The target was the DUF7716 domain-containing protein from Cobetia, possibly a single domain of it.

Target sequence: MSIKTYRLIDVLKGTEGLGEDDALYLPPGPWEKETTSLTWDVDDVDPDADPEAAKQLGMKYVIMIQDLDDIAKNLESQIENPSDDDYISAFIFYMENDAFIYNGS

Starting minibinder: SREEARRLLREWRVELARRFPGQVEDRPAFLQVRKVRAPSGDKVILFFRVKGEEIKVTLTAGSKEIRVYTPEEARRAFEEIVRRYEELVR

Computed backbone of the complex, before any changes:
Amino acid sequence: MSIKTYRLIDVLKGTEGLGEDDALYLPPGPWEKETTSLTWDVDDVDPDADPEAAKQLGMKYVIMIQDLDDIAKNLESQIENPSDDDYISAFIFYMENDAFIYNGS
Amino acid sequence: SREEARRLLREWRVELARRFPGQVEDRPAFLQVRKVRAPSGDKVILFFRVKGEEIKVTLTAGSKEIRVYTPEEARRAFEEIVRRYEELVR
């Protein structure tokens, strides 16, 4: 069975058109823009189980896509045309601090 | 707001742990209360997550009951939600 994955950077930038009921799953860190990621609808799984695809790929739940959208919107409100590195840094900062980055206007 | 919904679930985690010792589980995406019924072994699972700025509440016991609430609606409905869970775990 083929499992659809995405580059982490593409998920962070929202170019894949993912739904708000989706969560992001990642392998153990550190995480980089080319890190392989899985997205999965959390309502499509028994609530006390992980998706079989995540288990097969050795991935763990990280965050809901709706929260990634918030991170991206916050970054984009502060930086004109953010780079890929900006998106990764904002994501890592959020995961480490439970807070959005601040870069000044 | 989404933050208001998150705060409510943090409050509920404390209260549910008090009411249902040993039944609250630490799931990353969900606040979850569950019981395996004797003697059948069936699971009853009450779980909550933030969806948008609302709280999605799901109760499973073979079938699913799903309701979505604003945080204000959820505060008013909490006792009925818990009572429904209690009925199913009997």

All structures and binding effects here are model predictions, and experiments might show otherwise.

## Mutant 1: Q32K

The binder's strand residue Gln32 only grazed target Pro47 and Asp48. With Q32K in place, predicted binding was about the same as for the running best, the starting design, which was retained. Lys32 hydrogen-bonded to the Pro47 backbone, but binder Arg27 lost its own bond there, perhaps cancelling the benefit.

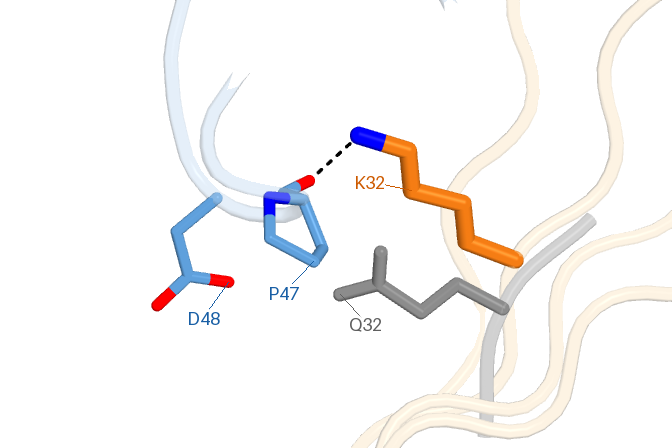
Q32K beside target Pro47 and Asp48, with the old side chain gray, the new one orange and target residues blue. Each close-up shows one of several predicted models, with close polar atoms joined by dashes; the text goes by what most predictions agree on, which may be fewer bonds.

## Mutant 2: K43T/F47L/K51E

Along one binder strand, Lys43 formed a salt bridge with target Asp48, Phe47 packed against Pro47, and Lys51 paired with Asp21. According to the model, K43T/F47L/K51E likely diminished binding, and it was dropped. No reliable complex emerged. Removing positive charges and placing glutamate near an aspartate probably suited this acidic surface poorly.

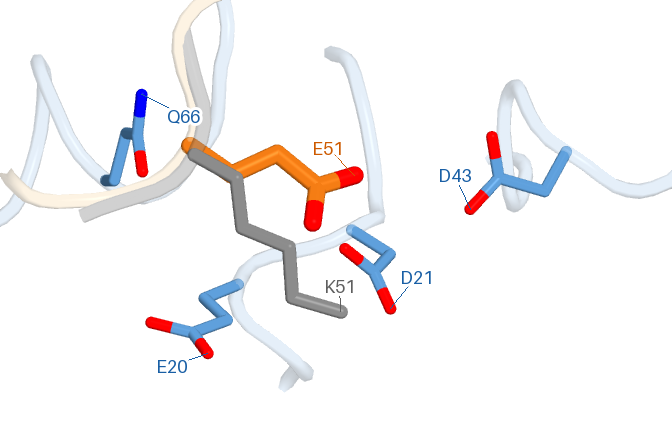
K51E, placed on the earlier pose, near target Glu20, Asp21 and Asp43.

## Mutant 3: R6L/R27G/F30L

Binder Arg6, in the first helix, paired with target Asp67; Arg27 engaged the loop from Pro47 to Asp50; and Phe30 lay against Val42. The predicted consequence of R6L/R27G/F30L for complex formation was a loss. The discarded mutant had no dependable pose. Glycine could not replace Arg27's hydrogen bonds and salt bridge, a plausible cause, though not an isolated one.

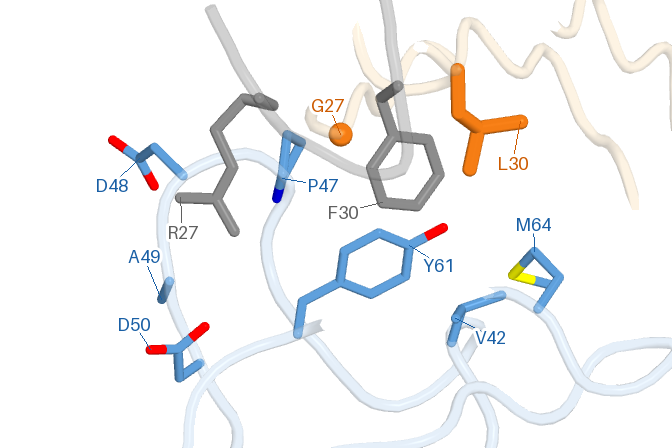
R27G and F30L with target Val42, Tyr61 and the Pro47 to Asp50 loop.

## Mutant 4: R2H/I45K

The binder's helical Arg2 packed against target Gln66 and bridged to Asp67 and Asp70, while strand residue Ile45 rested on Pro47. With R2H/I45K in place, computed binding was weaker than for the running best, which stood. The pose was uncertain. Either losing Arg2's charge or setting lysine against a nonpolar proline ring could have been responsible.

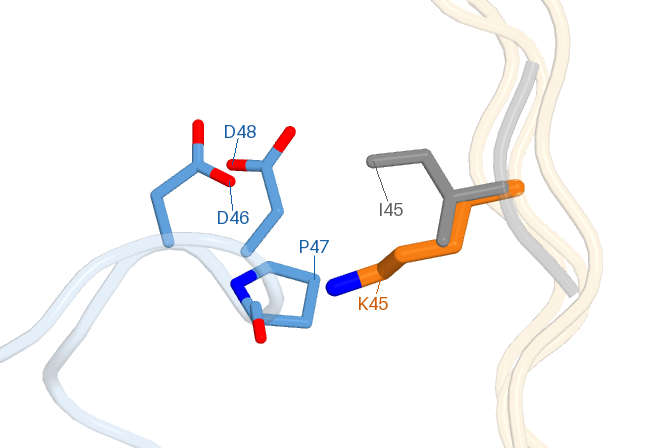
I45K, placed on the earlier pose, near target Asp46, Pro47 and Asp48.

## Mutant 5: R6L/V50T

Binder Arg6 paired with target Asp67, and strand residue Val50 hydrogen-bonded through its backbone to Gln66. The model indicated that R6L/V50T likely weakened binding, so it was set aside. No trustworthy pose was found. Threonine retains valine's backbone and shape, so any harm from it may have come from its added polarity.

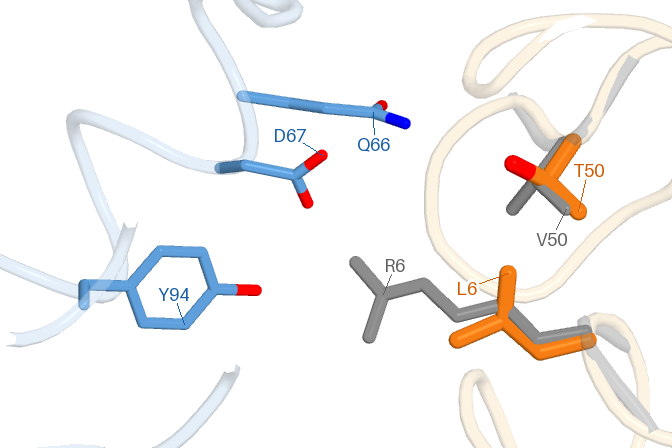
R6L and V50T, placed on the earlier pose, near target Gln66, Asp67 and Tyr94.

## Mutant 6: R6H

Here the only residue changed was binder Arg6, the salt-bridge partner of target Asp67. R6H made no predicted difference to complex formation and was not adopted. His6 hydrogen-bonded to Asp67, suggesting that a full positive charge was dispensable here.

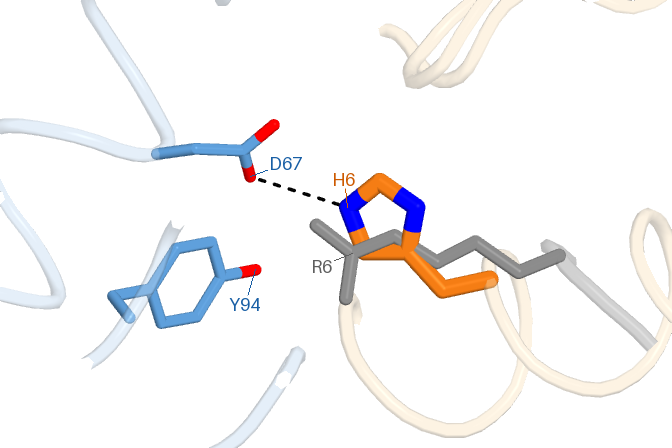
R6H beside target Asp67 and Tyr94.

## Mutant 7: V50T/K64S

Binder Val50 made its backbone bond to target Gln66, while Lys64, on another strand, was only marginally in contact with Asp43. With V50T/K64S in place, modelled binding was weaker than for the running best, and neither change was kept. The pose was again unreliable. A second loss involving V50T cast suspicion on threonine, although it was never tested alone.

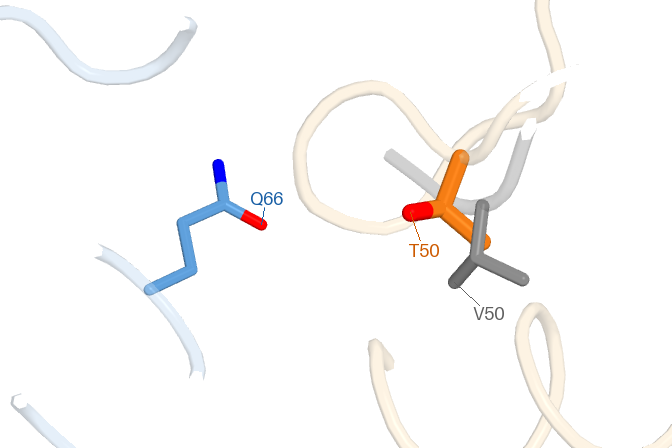
V50T beside target Gln66.

## Mutant 8: R6Y/I45V

Binder Arg6 bridged to target Asp67, and Ile45 packed against Pro47. By the model's account, R6Y/I45V likely had no effect on binding, leaving the running best unchanged. Tyr6 hydrogen-bonded to Asp67 and the smaller Val45 still reached Pro47, so both roles appeared to be preserved.

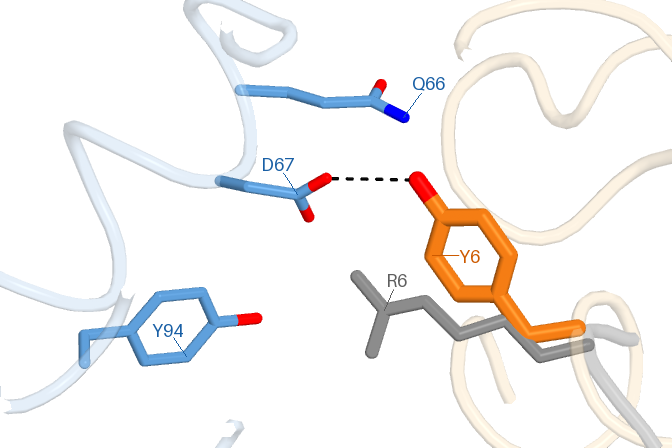
R6Y near target Gln66, Asp67 and Tyr94.

## Mutant 9: R6I/V89L

Binder Arg6 paired with target Asp67, whereas Val89, in the second helix, had no persistent target contact. For complex formation, R6I/V89L meant a predicted loss, and it was dropped. No credible pose resulted. Isoleucine cannot hydrogen-bond to Asp67, which may have mattered in this background, but Leu89 might also have disturbed the binder's fold.

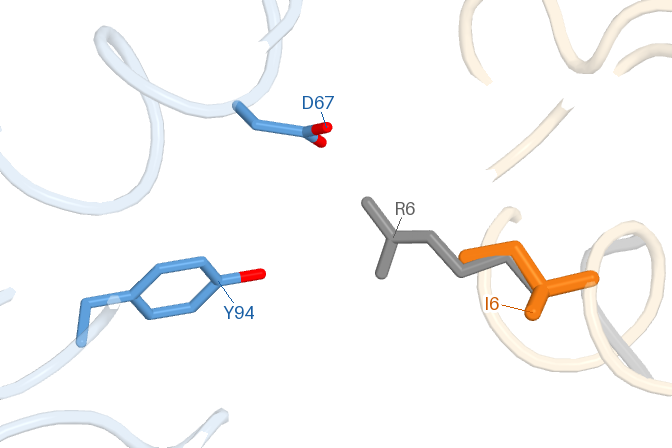
R6I, placed on the earlier pose, near target Asp67 and Tyr94.

## Mutant 10: F30M

The binder's strand residue Phe30 packed against target Val42. With F30M in place, predicted binding was stronger than for the running best, which this mutant replaced. Met30 touched both Val42 and Tyr61, its flexible chain probably fitting this hydrophobic patch better than a rigid ring. Elsewhere contacts shifted, with binder Arg6 gaining a salt bridge to target Asp70 and Arg10 one to Asp98.

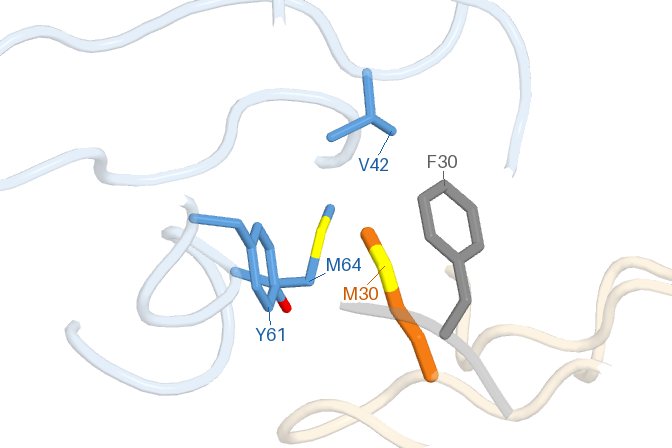
F30M near target Val42, Tyr61 and Met64, with the old binder placed on the new pose.

## Mutant 11: K43V/F47S/R49N

Binder Lys43 paired with target Asp48 and Phe47 covered Pro47, while Arg49, on the same strand, bridged to Asp21 and Asp43 and lay against Val42. The model suggested that K43V/F47S/R49N likely diminished binding greatly, and it was discarded. No convincing complex formed, presumably because the strand lost charge and nonpolar surface together.

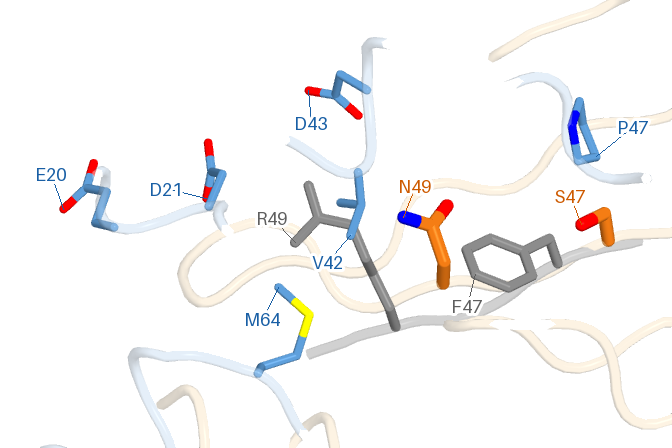
R49N and F47S with target Asp21, Val42, Asp43 and Pro47.

## Mutant 12: V50H

Binder Val50 contacted target Gln66 through its backbone. The computed consequence of V50H was a large loss in complex formation, and valine stayed. The pose could not be established. Together with the threonine mutants, this suggested that the position needed a compact nonpolar side chain, perhaps to hold the strand in place.

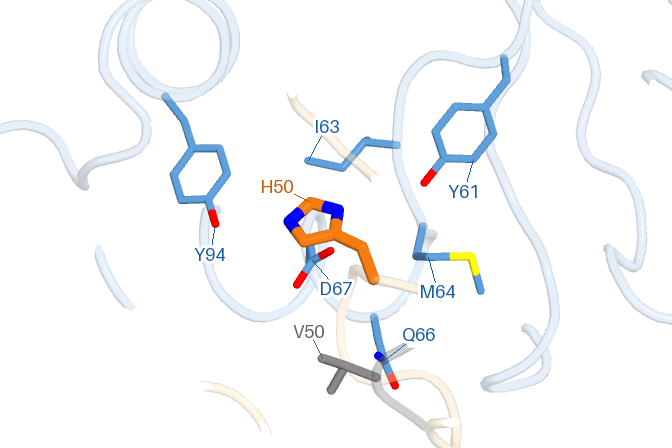
V50H, placed on the earlier pose, near target Ile63, Met64 and Gln66.

## Mutant 13: F47Y

Binder Phe47 packed against target Pro47. With F47Y in place, binding was predicted to be weaker than for the running best, so phenylalanine remained. Tyr47 still met Pro47, now joined by binder Ile45, but Met30 lost contact with target Val42. The added hydroxyl may have unsettled the neighbouring hydrophobic packing.

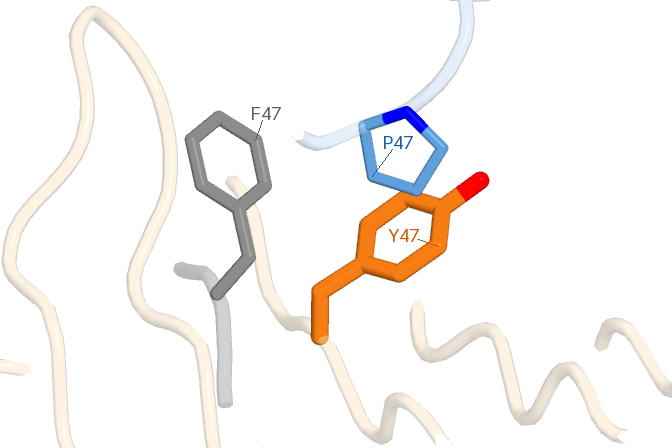
F47Y beside target Pro47.

## Mutant 14: Q32W/I66T

Binder Gln32 lay at the fringe of target Pro47 and Asp48, and strand residue Ile66 made no lasting target contact. From what the model showed, Q32W/I66T likely enhanced binding, and it became the running best. Trp32 packed against Asp48, while Thr66 stayed clear of the target. The broad indole ring plausibly added contact surface that glutamine and lysine lacked, although Thr66 could have helped indirectly.

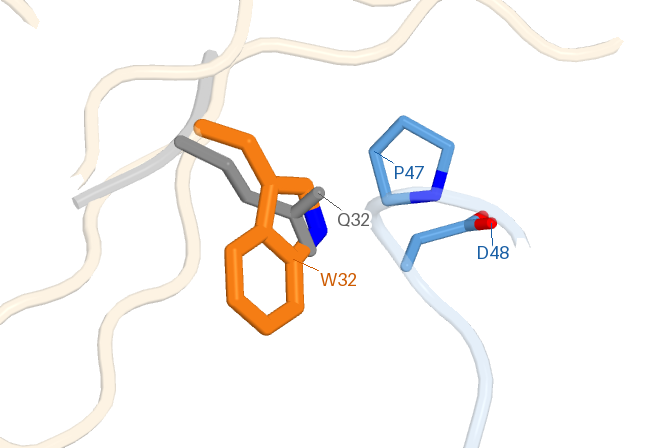
Q32W beside target Pro47 and Asp48.

## Mutant 15: R2H/P28R

Binder Arg2 lay against target Gln66 and paired with Asp70, while loop residue Pro28 packed against Tyr61 and bonded to it through the backbone. R2H/P28R brought a predicted loss in complex formation and was not kept. His2 hydrogen-bonded to Gln66, Asp67 and Asp70, and Arg28 reached Asp98 and the Met95 backbone. These contacts apparently did not compensate for losing Arg2's charge or proline's rigidity and fit against Tyr61.

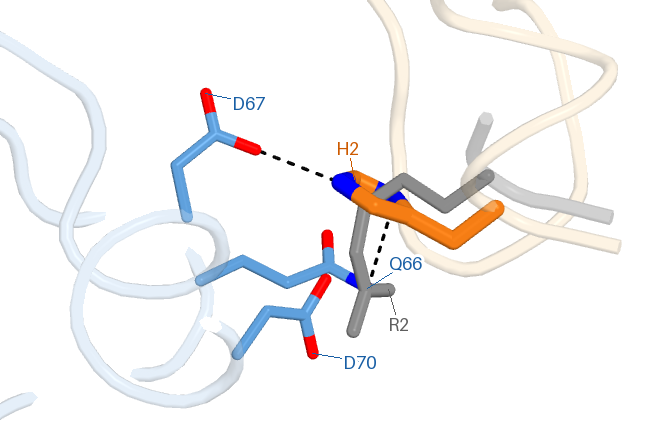
R2H beside target Gln66, Asp67 and Asp70.

## Mutant 16: E3R/R6L/W12F

In the binder's first helix, Glu3 and Trp12 had no consistent target contacts, while Arg6 bridged to target Asp67 and Asp70. With E3R/R6L/W12F in place, modelled binding was stronger than for the running best, and all three changes were carried forward. Arg3 hydrogen-bonded to Tyr94 and packed against Phe100, Leu6 only brushed Asp67 and Tyr94, and Phe12 remained outside the interface. Arg3 may have supplied an anchor that the earlier Leu6 and Ile6 mutants lacked, but its contribution was not isolated.

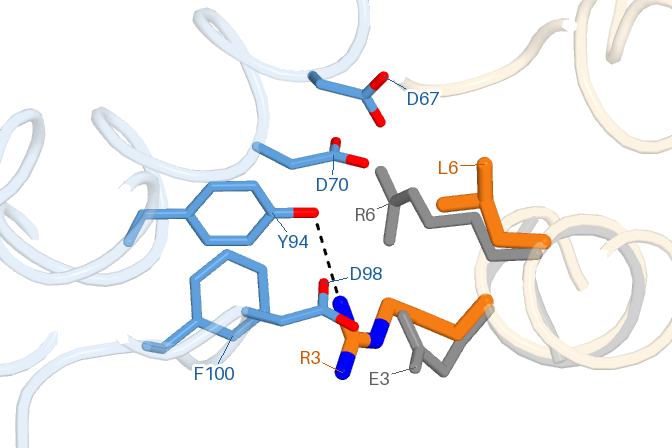
R6L and E3R with target Asp67, Asp70, Tyr94 and Phe100.

## Mutant 17: R3A/F47E

Binder Arg3 engaged target Tyr94 and Phe100, and Phe47 covered Pro47. The model implied that R3A/F47E likely reduced binding sharply, so the running best stood. Ala3 no longer held the target, and although Glu47 still touched Pro47, binder Ile45 lost contact with target Asp48. Both the missing helix anchor and a negative charge beside an acidic loop could have contributed.

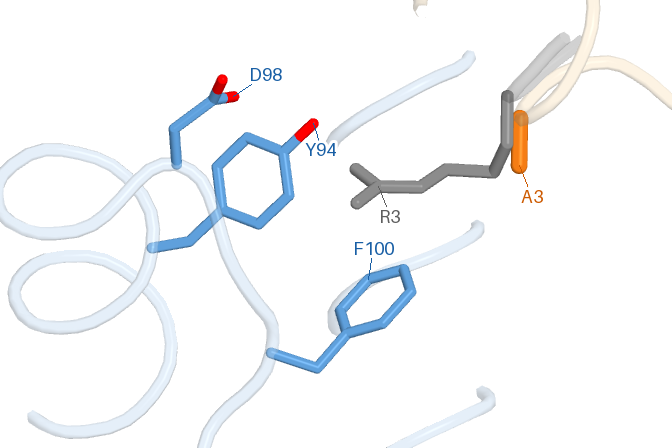
R3A near target Tyr94, Asp98 and Phe100.

## The final design and the target's preferences

The best design overall was mutant 16, carrying E3R/R6L/W12F/F30M/Q32W/I66T. Its interface was modelled with confidence, and its predicted binding was far stronger than that of the starting design.

Final sequence: SRREALRLLREFRVELARRFPGQVEDRPAMLWVRKVRAPSGDKVILFFRVKGEEIKVTLTAGSKETRVYTPEEARRAFEEIVRRYEELVR

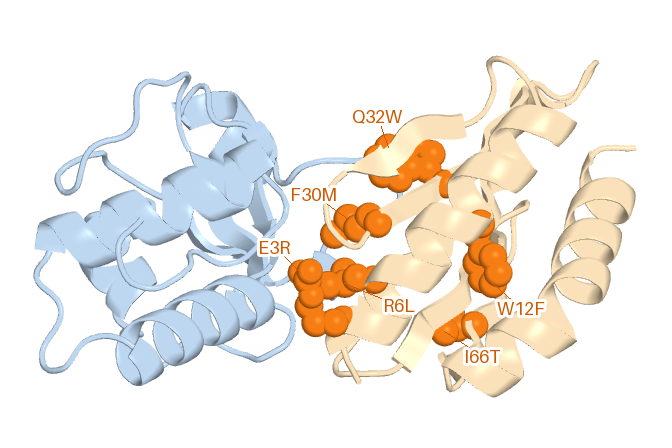
The final complex, with the target pale blue, the binder pale orange and side chains differing from the start as orange spheres.

The predictions favored a positively charged binder face against this acidic target. Binder Arg34 and Lys43 paired with target Asp48, Arg27 with Asp50, Arg49 with Asp21 and Asp43, Lys51 with Glu20 and Asp21, and Lys56 with Asp43. On the binder's helix, Arg2 met target Gln66 and Asp67, Arg10 met Asp98, and Arg3 reached Tyr94 and Phe100. Position 6 was more permissive, accepting histidine, tyrosine or, in the final background, leucine.

Among these charges, the predictions favored well-fitted nonpolar side chains on the binder: flexible Met30 against target Val42 and Tyr61, Pro28 against Tyr61, Phe47 against Pro47, and Trp32 and Ile45 against Asp48, with compact valine at position 50. The clearest changes to avoid were histidine at binder position 50 and tyrosine at 47, each tested alone. Combined mutants also argued against stripping charge from the binder's strands or placing acidic residues opposite the target's carboxylates.